# Recognizing aromatic and charged surfaces on a diatom cystatin domain

A surface that mixes aromatic and aliphatic side chains with lysines and carboxylates poses a double problem: a binder must cover the nonpolar groups without leaving the charges deprived of water or a partner. The target here, a cystatin domain-containing protein from Bacillariophyta, presents such a site to a helical minibinder of 92 residues.

Target sequence: MGCTSSKQAAEALRPITLAEREEAALGPATKIMDASNNAQQLIMLVRKTIENHLDVDKLRALTATQMITRTVDSGGGAAPGKGGIMYYVKVQTTLAEWPWIFVKIYEPPLVTTASPVGFRGMKKMKDDFKLITF

Starting binder: SLGLSKDELEEAFLKLLFIAEDMYYGGYADDPFHRRKLKRHVYEVFGIEFSEEDVDTMLESEALEELFEELDDMDIADQIARMKEFVEEVAQ

Structure prediction before any mutation:
Amino acid sequence: MGCTSSKQAAEALRPITLAEREEAALGPATKIMDASNNAQQLIMLVRKTIENHLDVDKLRALTATQMITRTVDSGGGAAPGKGGIMYYVKVQTTLAEWPWIFVKIYEPPLVTTASPVGFRGMKKMKDDFKLITF
Amino acid sequence: SLGLSKDELEEAFLKLLFIAEDMYYGGYADDPFHRRKLKRHVYEVFGIEFSEEDVDTMLESEALEELFEELDDMDIADQIARMKEFVEEVAQ
């Protein structure tokens, strides 16, 4: 009956980490698309957080160029696609040191004070690499 | 090591680099999910199977921070070659 050794069974039954639960709630990634106006607006909403991560006072411009999206399930997968959208956005900056960044942004299904847009991560690069999820 | 195209290899490498950065700087070094992803990406790029001890050695190494700084000055092909040398050293 399959994985019935005590070690294999124990490994299969281990608690799921928070990071693993978050990944399991994400739908498949889209193809790379041109960044939408909404992606640009999301970048501007998290602009201060981006500036803090880049350790700069004020960026002159942040231009969303490409995006990938993944749907977010709610209720531990019980309501597929009802938990919002995760955006992965390739952004061109005006910094000589980091001309390219990838930004991960959570958009809840309804943006409110109690459920705001969320910065989820950033990667900075010197070269113009193909956008990937992270 | 898995017959990847150039684009597929570069994508897998960037995933490896991003997960390593997250684990080293982001405080996820002990997270089992991240550790499994690191092992997967090392295997996808280089065909090397990391043990848990290899993961520990890689993430505890002062040389890893120096490696990240060194990679910033390289194109991606050179980054891959340099990371291969580093990973091979860890796994020996």

All structures and effects on binding come from computational prediction, not measurement. Each trial alters the incumbent, the best design so far, and its substitutions are carried forward only if predicted affinity rises.

## 1. S51T

Binder Ser51 lies in a loop, with no lasting target contact. Predicted affinity is essentially unchanged with threonine, whose added methyl group finds no partner on the target.

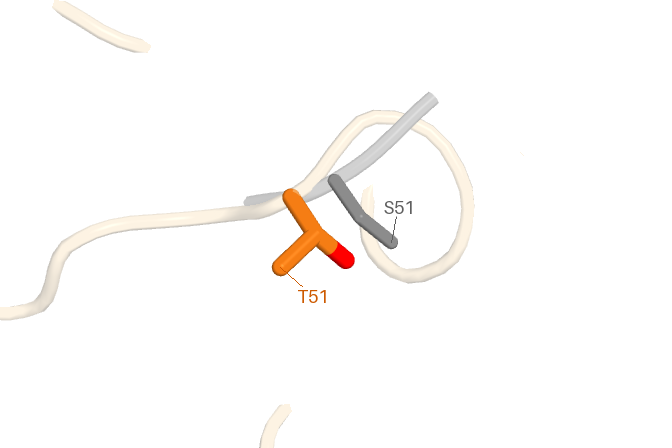
S51T has no target residue near enough to draw; close-ups show old side chains in gray, new ones in orange and target residues in blue. These views use one predicted model apiece and draw its polar contacts as dashes; the text counts only contacts that most of the models share.

## 2. D31T

Asp31, in a binder loop, rests against target Thr17. The substitution is expected to be neutral. Threonine preserves that contact, suggesting that the charge is dispensable. Binder Glu21 gains a salt bridge to target Lys123, without evident net benefit.

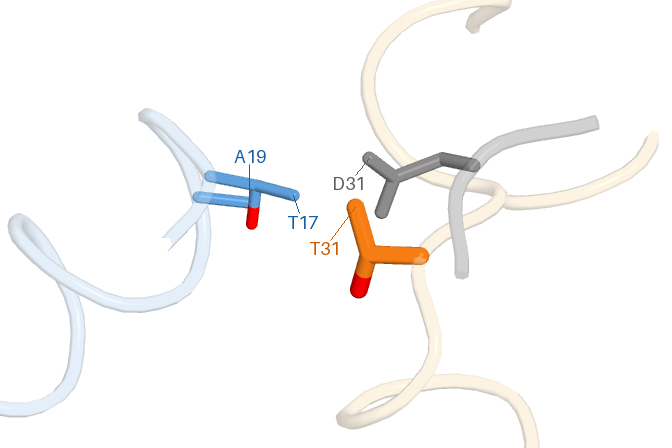
D31T beside target Thr17 and Ala19.

## 3. D31N

The same aspartate, next to target Thr17, becomes its amide. Predicted affinity is lower. Asparagine only grazes target Thr17 and Ala19. Since uncharged threonine is tolerated, looser packing is a likelier cause than lost charge.

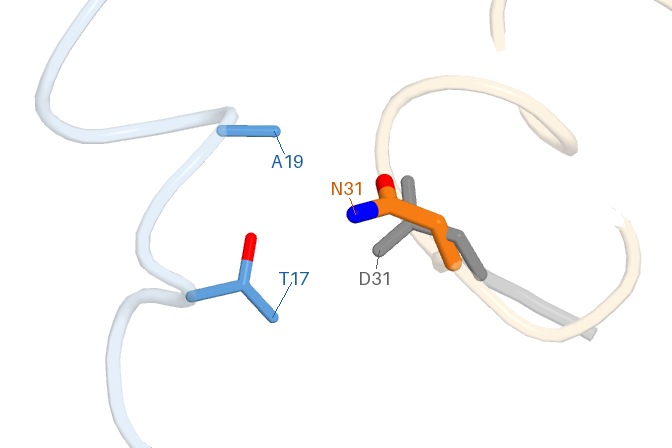
D31N beside target Thr17 and Ala19.

## 4. E11R

Glu11, on binder helix 1, lies against target Ile132. Reversing its charge leaves predicted affinity about level. Arginine keeps the contact, probably through its methylene groups, and binder Lys15 gains a hydrogen bond to the backbone of target Thr133.

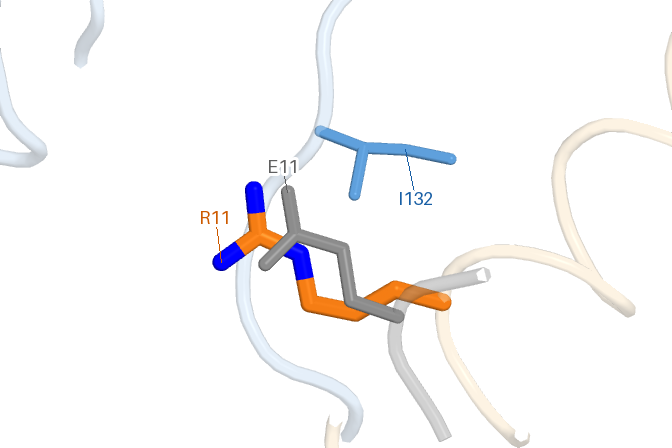
E11R with target Ile132.

## 5. E11Q

Binder Glu11, the neighbor of target Ile132, now becomes neutral. This is expected neither to help nor to hurt. Glutamine also meets the isoleucine, so the contact appears indifferent to charge.

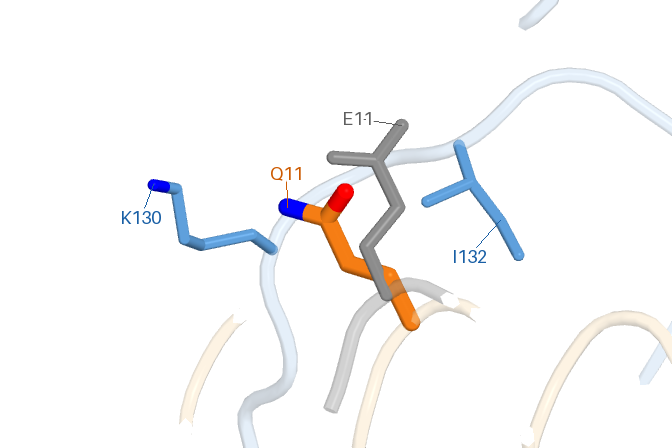
E11Q with target Lys130 and Ile132.

## 6. F13Y

Phe13, on binder helix 1, makes no persistent target contact. Adding a hydroxyl is expected to help, and F13Y enters the incumbent. Tyrosine has no steady target partner either, although binder Asp72 now meets target Trp98. Any benefit is probably indirect.

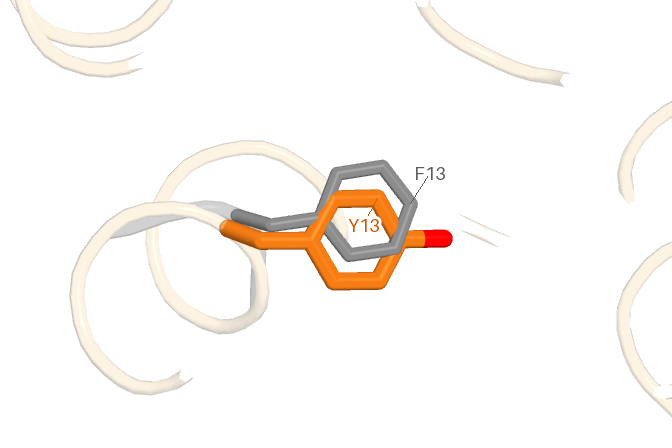
F13Y, with no target residue close enough to show.

## 7. F33I

The ring of Phe33, on binder helix 2, lies across target Ala19, Glu20 and Glu23. With isoleucine, predicted affinity is far lower. Only the Glu20 contact survives, and binder Asp31 and Arg36 lose their hold on target Thr17 and Glu20, respectively. A shorter, branched side chain probably cannot span this helical surface.

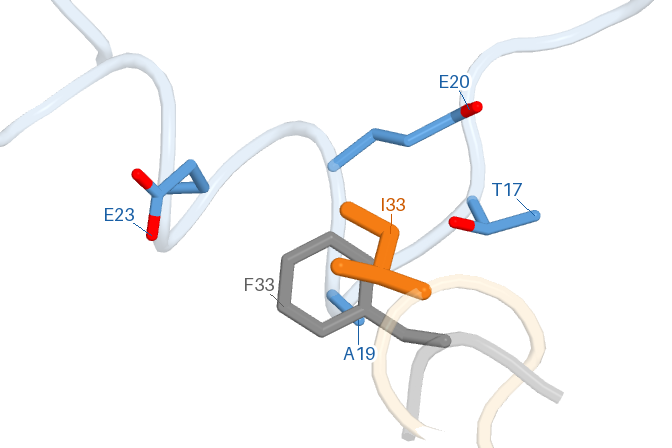
F33I facing target Thr17, Ala19, Glu20 and Glu23.

## 8. Q79R

Gln79, on binder helix 5, brushes target Phe129. Arginine makes little difference to predicted affinity. It forms a salt bridge with target Asp127, and binder Asp7 pairs with target Lys130, but the contact with target Trp98 disappears. That loss, or the cost of desolvating charges, may offset the gains.

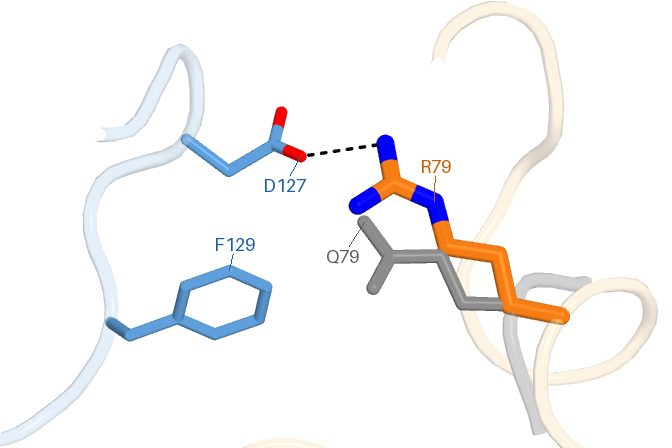
Q79R near target Asp127 and Phe129.

## 9. F18G

Phe18, on binder helix 1, nestles among target Phe102, Lys123, Ile132 and Phe134, with a backbone hydrogen bond to the lysine. Removing its side chain is expected to hurt greatly. The binder can no longer be placed reliably, probably because glycine both vacates a nonpolar pocket and weakens the helix.

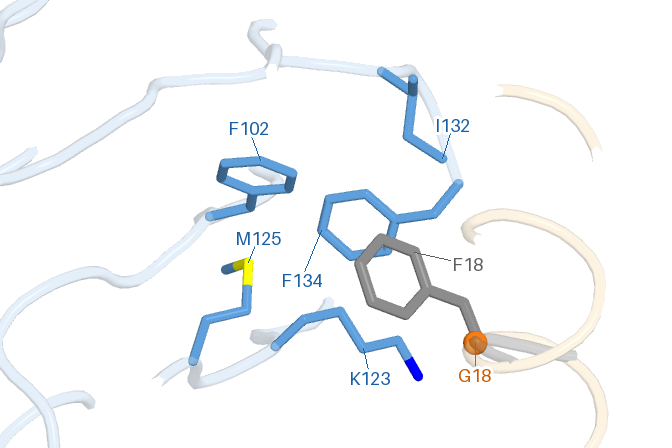
F18G, overlaid on the earlier pose, among target Phe102, Lys123, Met125, Ile132 and Phe134.

## 10. L14D

One turn away, binder Leu14 leans on target Phe129. Aspartate gives much lower predicted affinity, and no dependable binding arrangement emerges. A carboxylate is presumably costly to bury against an aromatic ring.

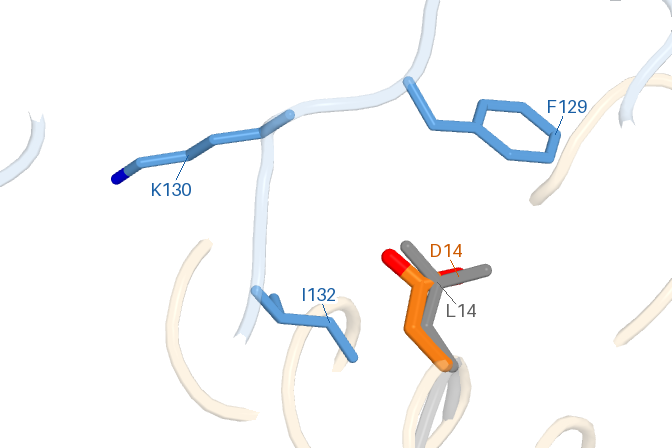
L14D, superimposed on the earlier pose, with target Phe129, Lys130 and Ile132.

## 11. D22L, R36E and M74Y

Binder Asp22 on helix 1 pairs with target Lys123, binder Arg36 on helix 2 pairs with target Glu20 near Arg14, and binder loop residue Met74 skims target Asp127. Together the substitutions are expected to hurt severely. The modelled complex becomes uncertain. Removing the salt bridges is a plausible cause, but no substitution is isolated.

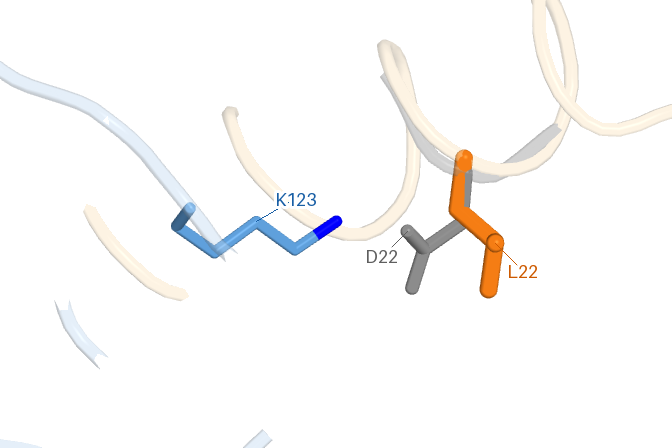
D22L, overlaid on the earlier pose, with target Lys123.

## 12. F18K, E21L and H34F

Binder Phe18 occupies the pocket around target Phe102, while binder Glu21 and His34 lightly touch target Lys123 and Ala19, respectively. Predicted affinity is far lower for this combination, which finds no convincing position on the target. Placing a charge in the nonpolar pocket may be responsible, though the other substitutions could contribute.

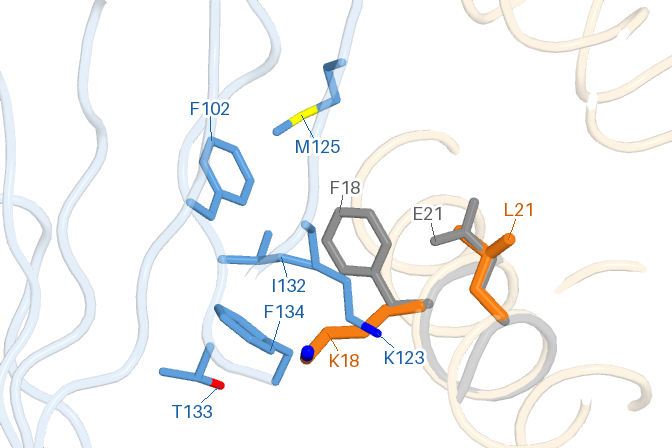
F18K and E21L, set on the earlier pose, with target residues including Phe102, Lys123, Ile132 and Phe134.

## 13. E21P

Glu21, on binder helix 1, makes marginal contact with target Lys123. Proline is expected to hurt. It has no regular target contact and, lacking an amide hydrogen, may distort the helix that carries binder Phe18 and Asp22.

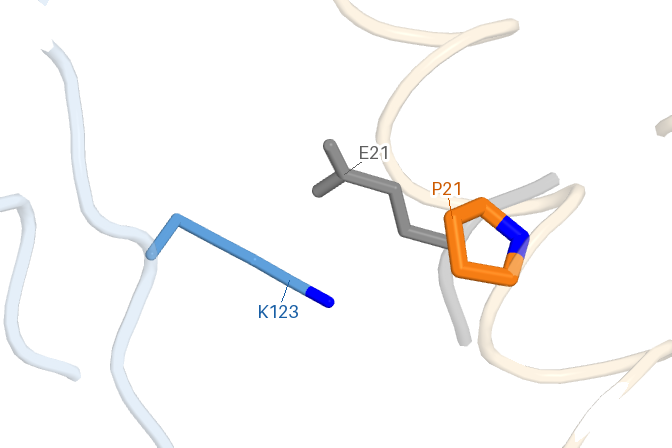
E21P near target Lys123.

## 14. E11M, F33I and D75A

Binder Glu11 meets target Ile132, binder Phe33 covers the target helix, and binder loop residue Asp75 grazes target Asp127. The combination has lower predicted affinity. Met11 keeps its contact, whereas Ile33 and Ala75 disengage. F33I, unfavorable alone, is the likely cause; a new salt bridge from binder Lys37 to target Glu23 may soften the loss.

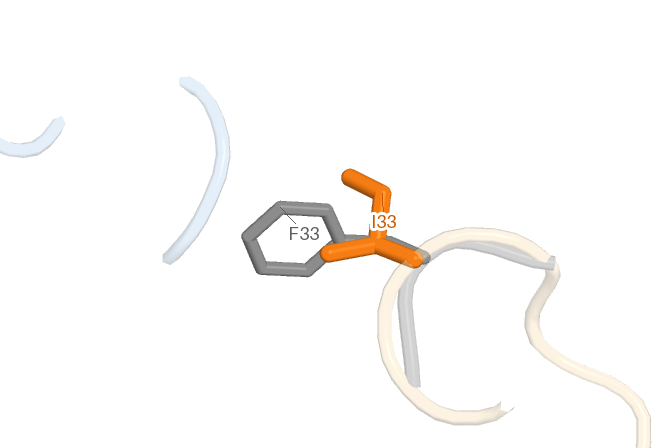
F33I, with the old binder laid onto the new pose and no target residue within drawing range.

## 15. L17K

Leu17, on binder helix 1, has no sustained contact with the target. Predicted affinity is higher with lysine, so L17K joins F13Y in the incumbent. Lysine also lacks a target partner, and binder Asp31 loses a hydrogen bond to target Thr17. The contacts do not explain the gain.

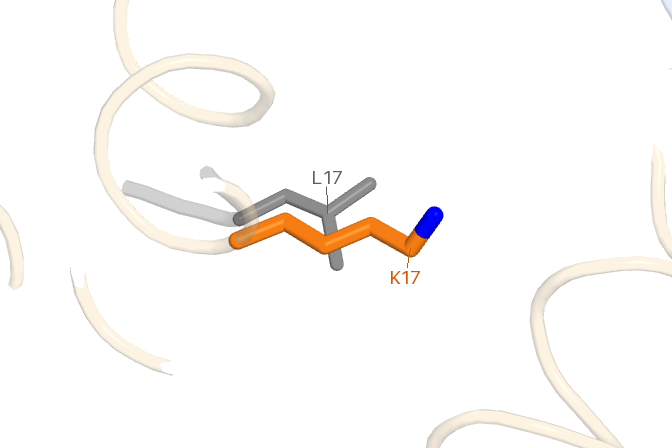
L17K, with no target residue near enough to draw.

## 16. G26E, F33Y and F68L

Binder Phe33 spans target Ala19, Glu20 and Glu23, while Gly26 and Phe68, on binder helices 1 and 4, have no steady target partners. These substitutions are expected to hurt. Tyrosine retains the ring's contacts, but binder Lys15 loses a hydrogen bond to target Thr133. The hydroxyl's effect cannot be separated from changes within the binder.

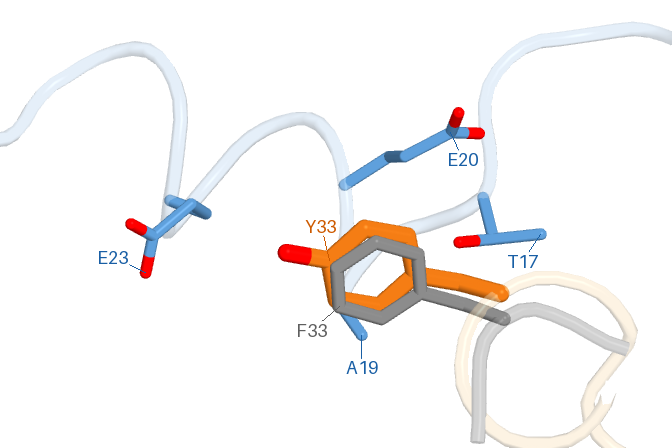
F33Y facing target Thr17, Ala19, Glu20 and Glu23.

## 17. D22W

Binder Asp22 forms a salt bridge with target Lys123. Tryptophan leaves predicted affinity much lower and the binder's placement unresolved. Both lost charge and added bulk may matter, consistent with the earlier combination containing D22L.

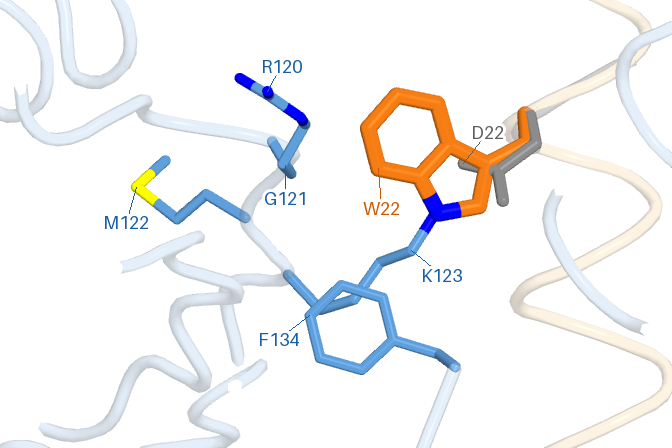
D22W, overlaid on the earlier pose, with target Arg120, Gly121, Met122, Lys123 and Phe134.

## 18. D72P, M74K and I76V

Asp72 on binder helix 4 contacts target Trp98, Met74 in the following loop brushes target Asp127, and Ile76 on binder helix 5 meets target Phe129. The set is expected to help, and all three substitutions enter the incumbent.

Pro72 touches target Trp98 and Lys126, Val76 touches target Asp127 and Phe129, and Lys74 remains peripheral. Binder Gln79 gains a hydrogen bond to target Asp127, and binder Leu14 reaches target Ile132. The segment may fit the target's loops more closely, although no single substitution can be credited.

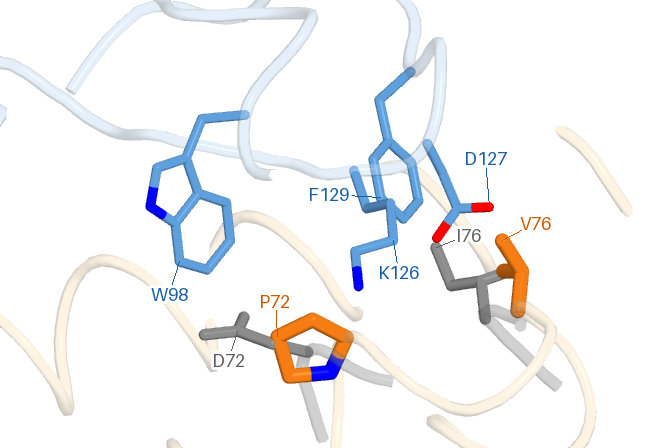
D72P and I76V with target Trp98, Lys126, Asp127 and Phe129.

## 19. Y13L

Binder Tyr13 makes only glancing contact with target Phe129. Predicted affinity is far lower with leucine, and no reliable complex is modelled. So slight a contact hardly explains this. As both phenylalanine and tyrosine support a modelled complex, an aromatic ring may brace the binder's own helices.

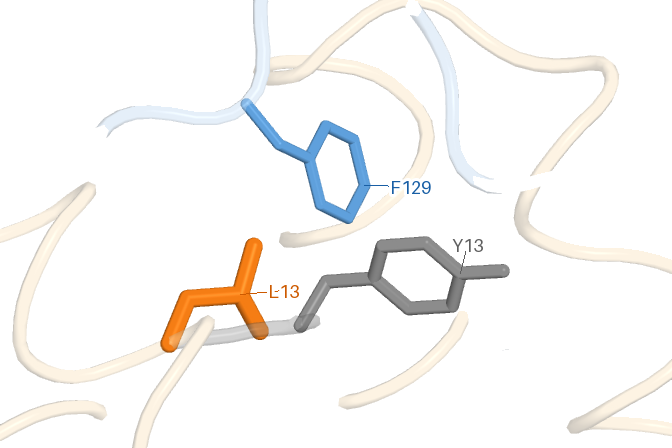
Y13L, superimposed on the earlier pose, with target Phe129.

## The resulting design

The best design is that of trial 18, carrying F13Y, L17K, D72P, M74K and I76V. Its predicted affinity is far higher than that of the starting binder, and its interface is modelled with confidence.

Final binder: SLGLSKDELEEAYLKLKFIAEDMYYGGYADDPFHRRKLKRHVYEVFGIEFSEEDVDTMLESEALEELFEELPDKDVADQIARMKEFVEEVAQ

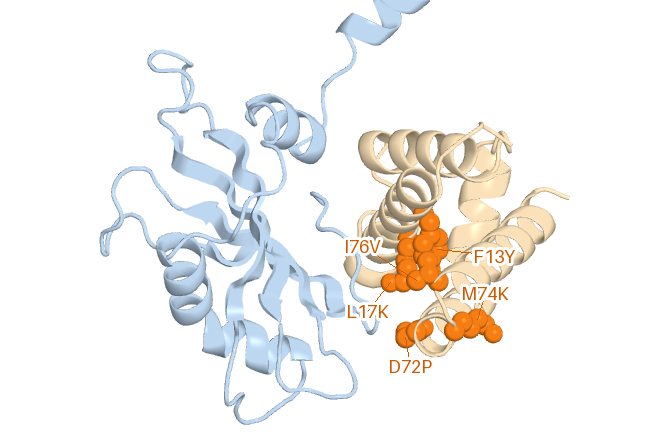
The final complex, with the target in pale blue, the binder in pale orange and side chains that differ from the start as orange spheres.

## What this target wants

The predictions favor a nonpolar center on binder helix 1: Phe18 in the pocket around target Phe102 and Phe134, and Leu14 against target Phe129 and Ile132. Beside it they favor a carboxylate at binder position 22 for target Lys123, which binder Glu21 also engages. The target helix is best served by a flat ring at binder position 33, with binder Arg36 pairing with target Glu20. Binder Pro72, Lys74 and Val76 are favored as a group beside the target's loops.

Away from direct contact, the binder fares best with tyrosine at position 13 and lysine at 17. Position 11 tolerates long polar side chains of any charge, and 31 accepts aspartate or threonine. The predictions argue against charge in the nonpolar center, loss of the rings at 13, 18 or 33, a bulky hydrophobe at 22, proline at 21 and asparagine at 31.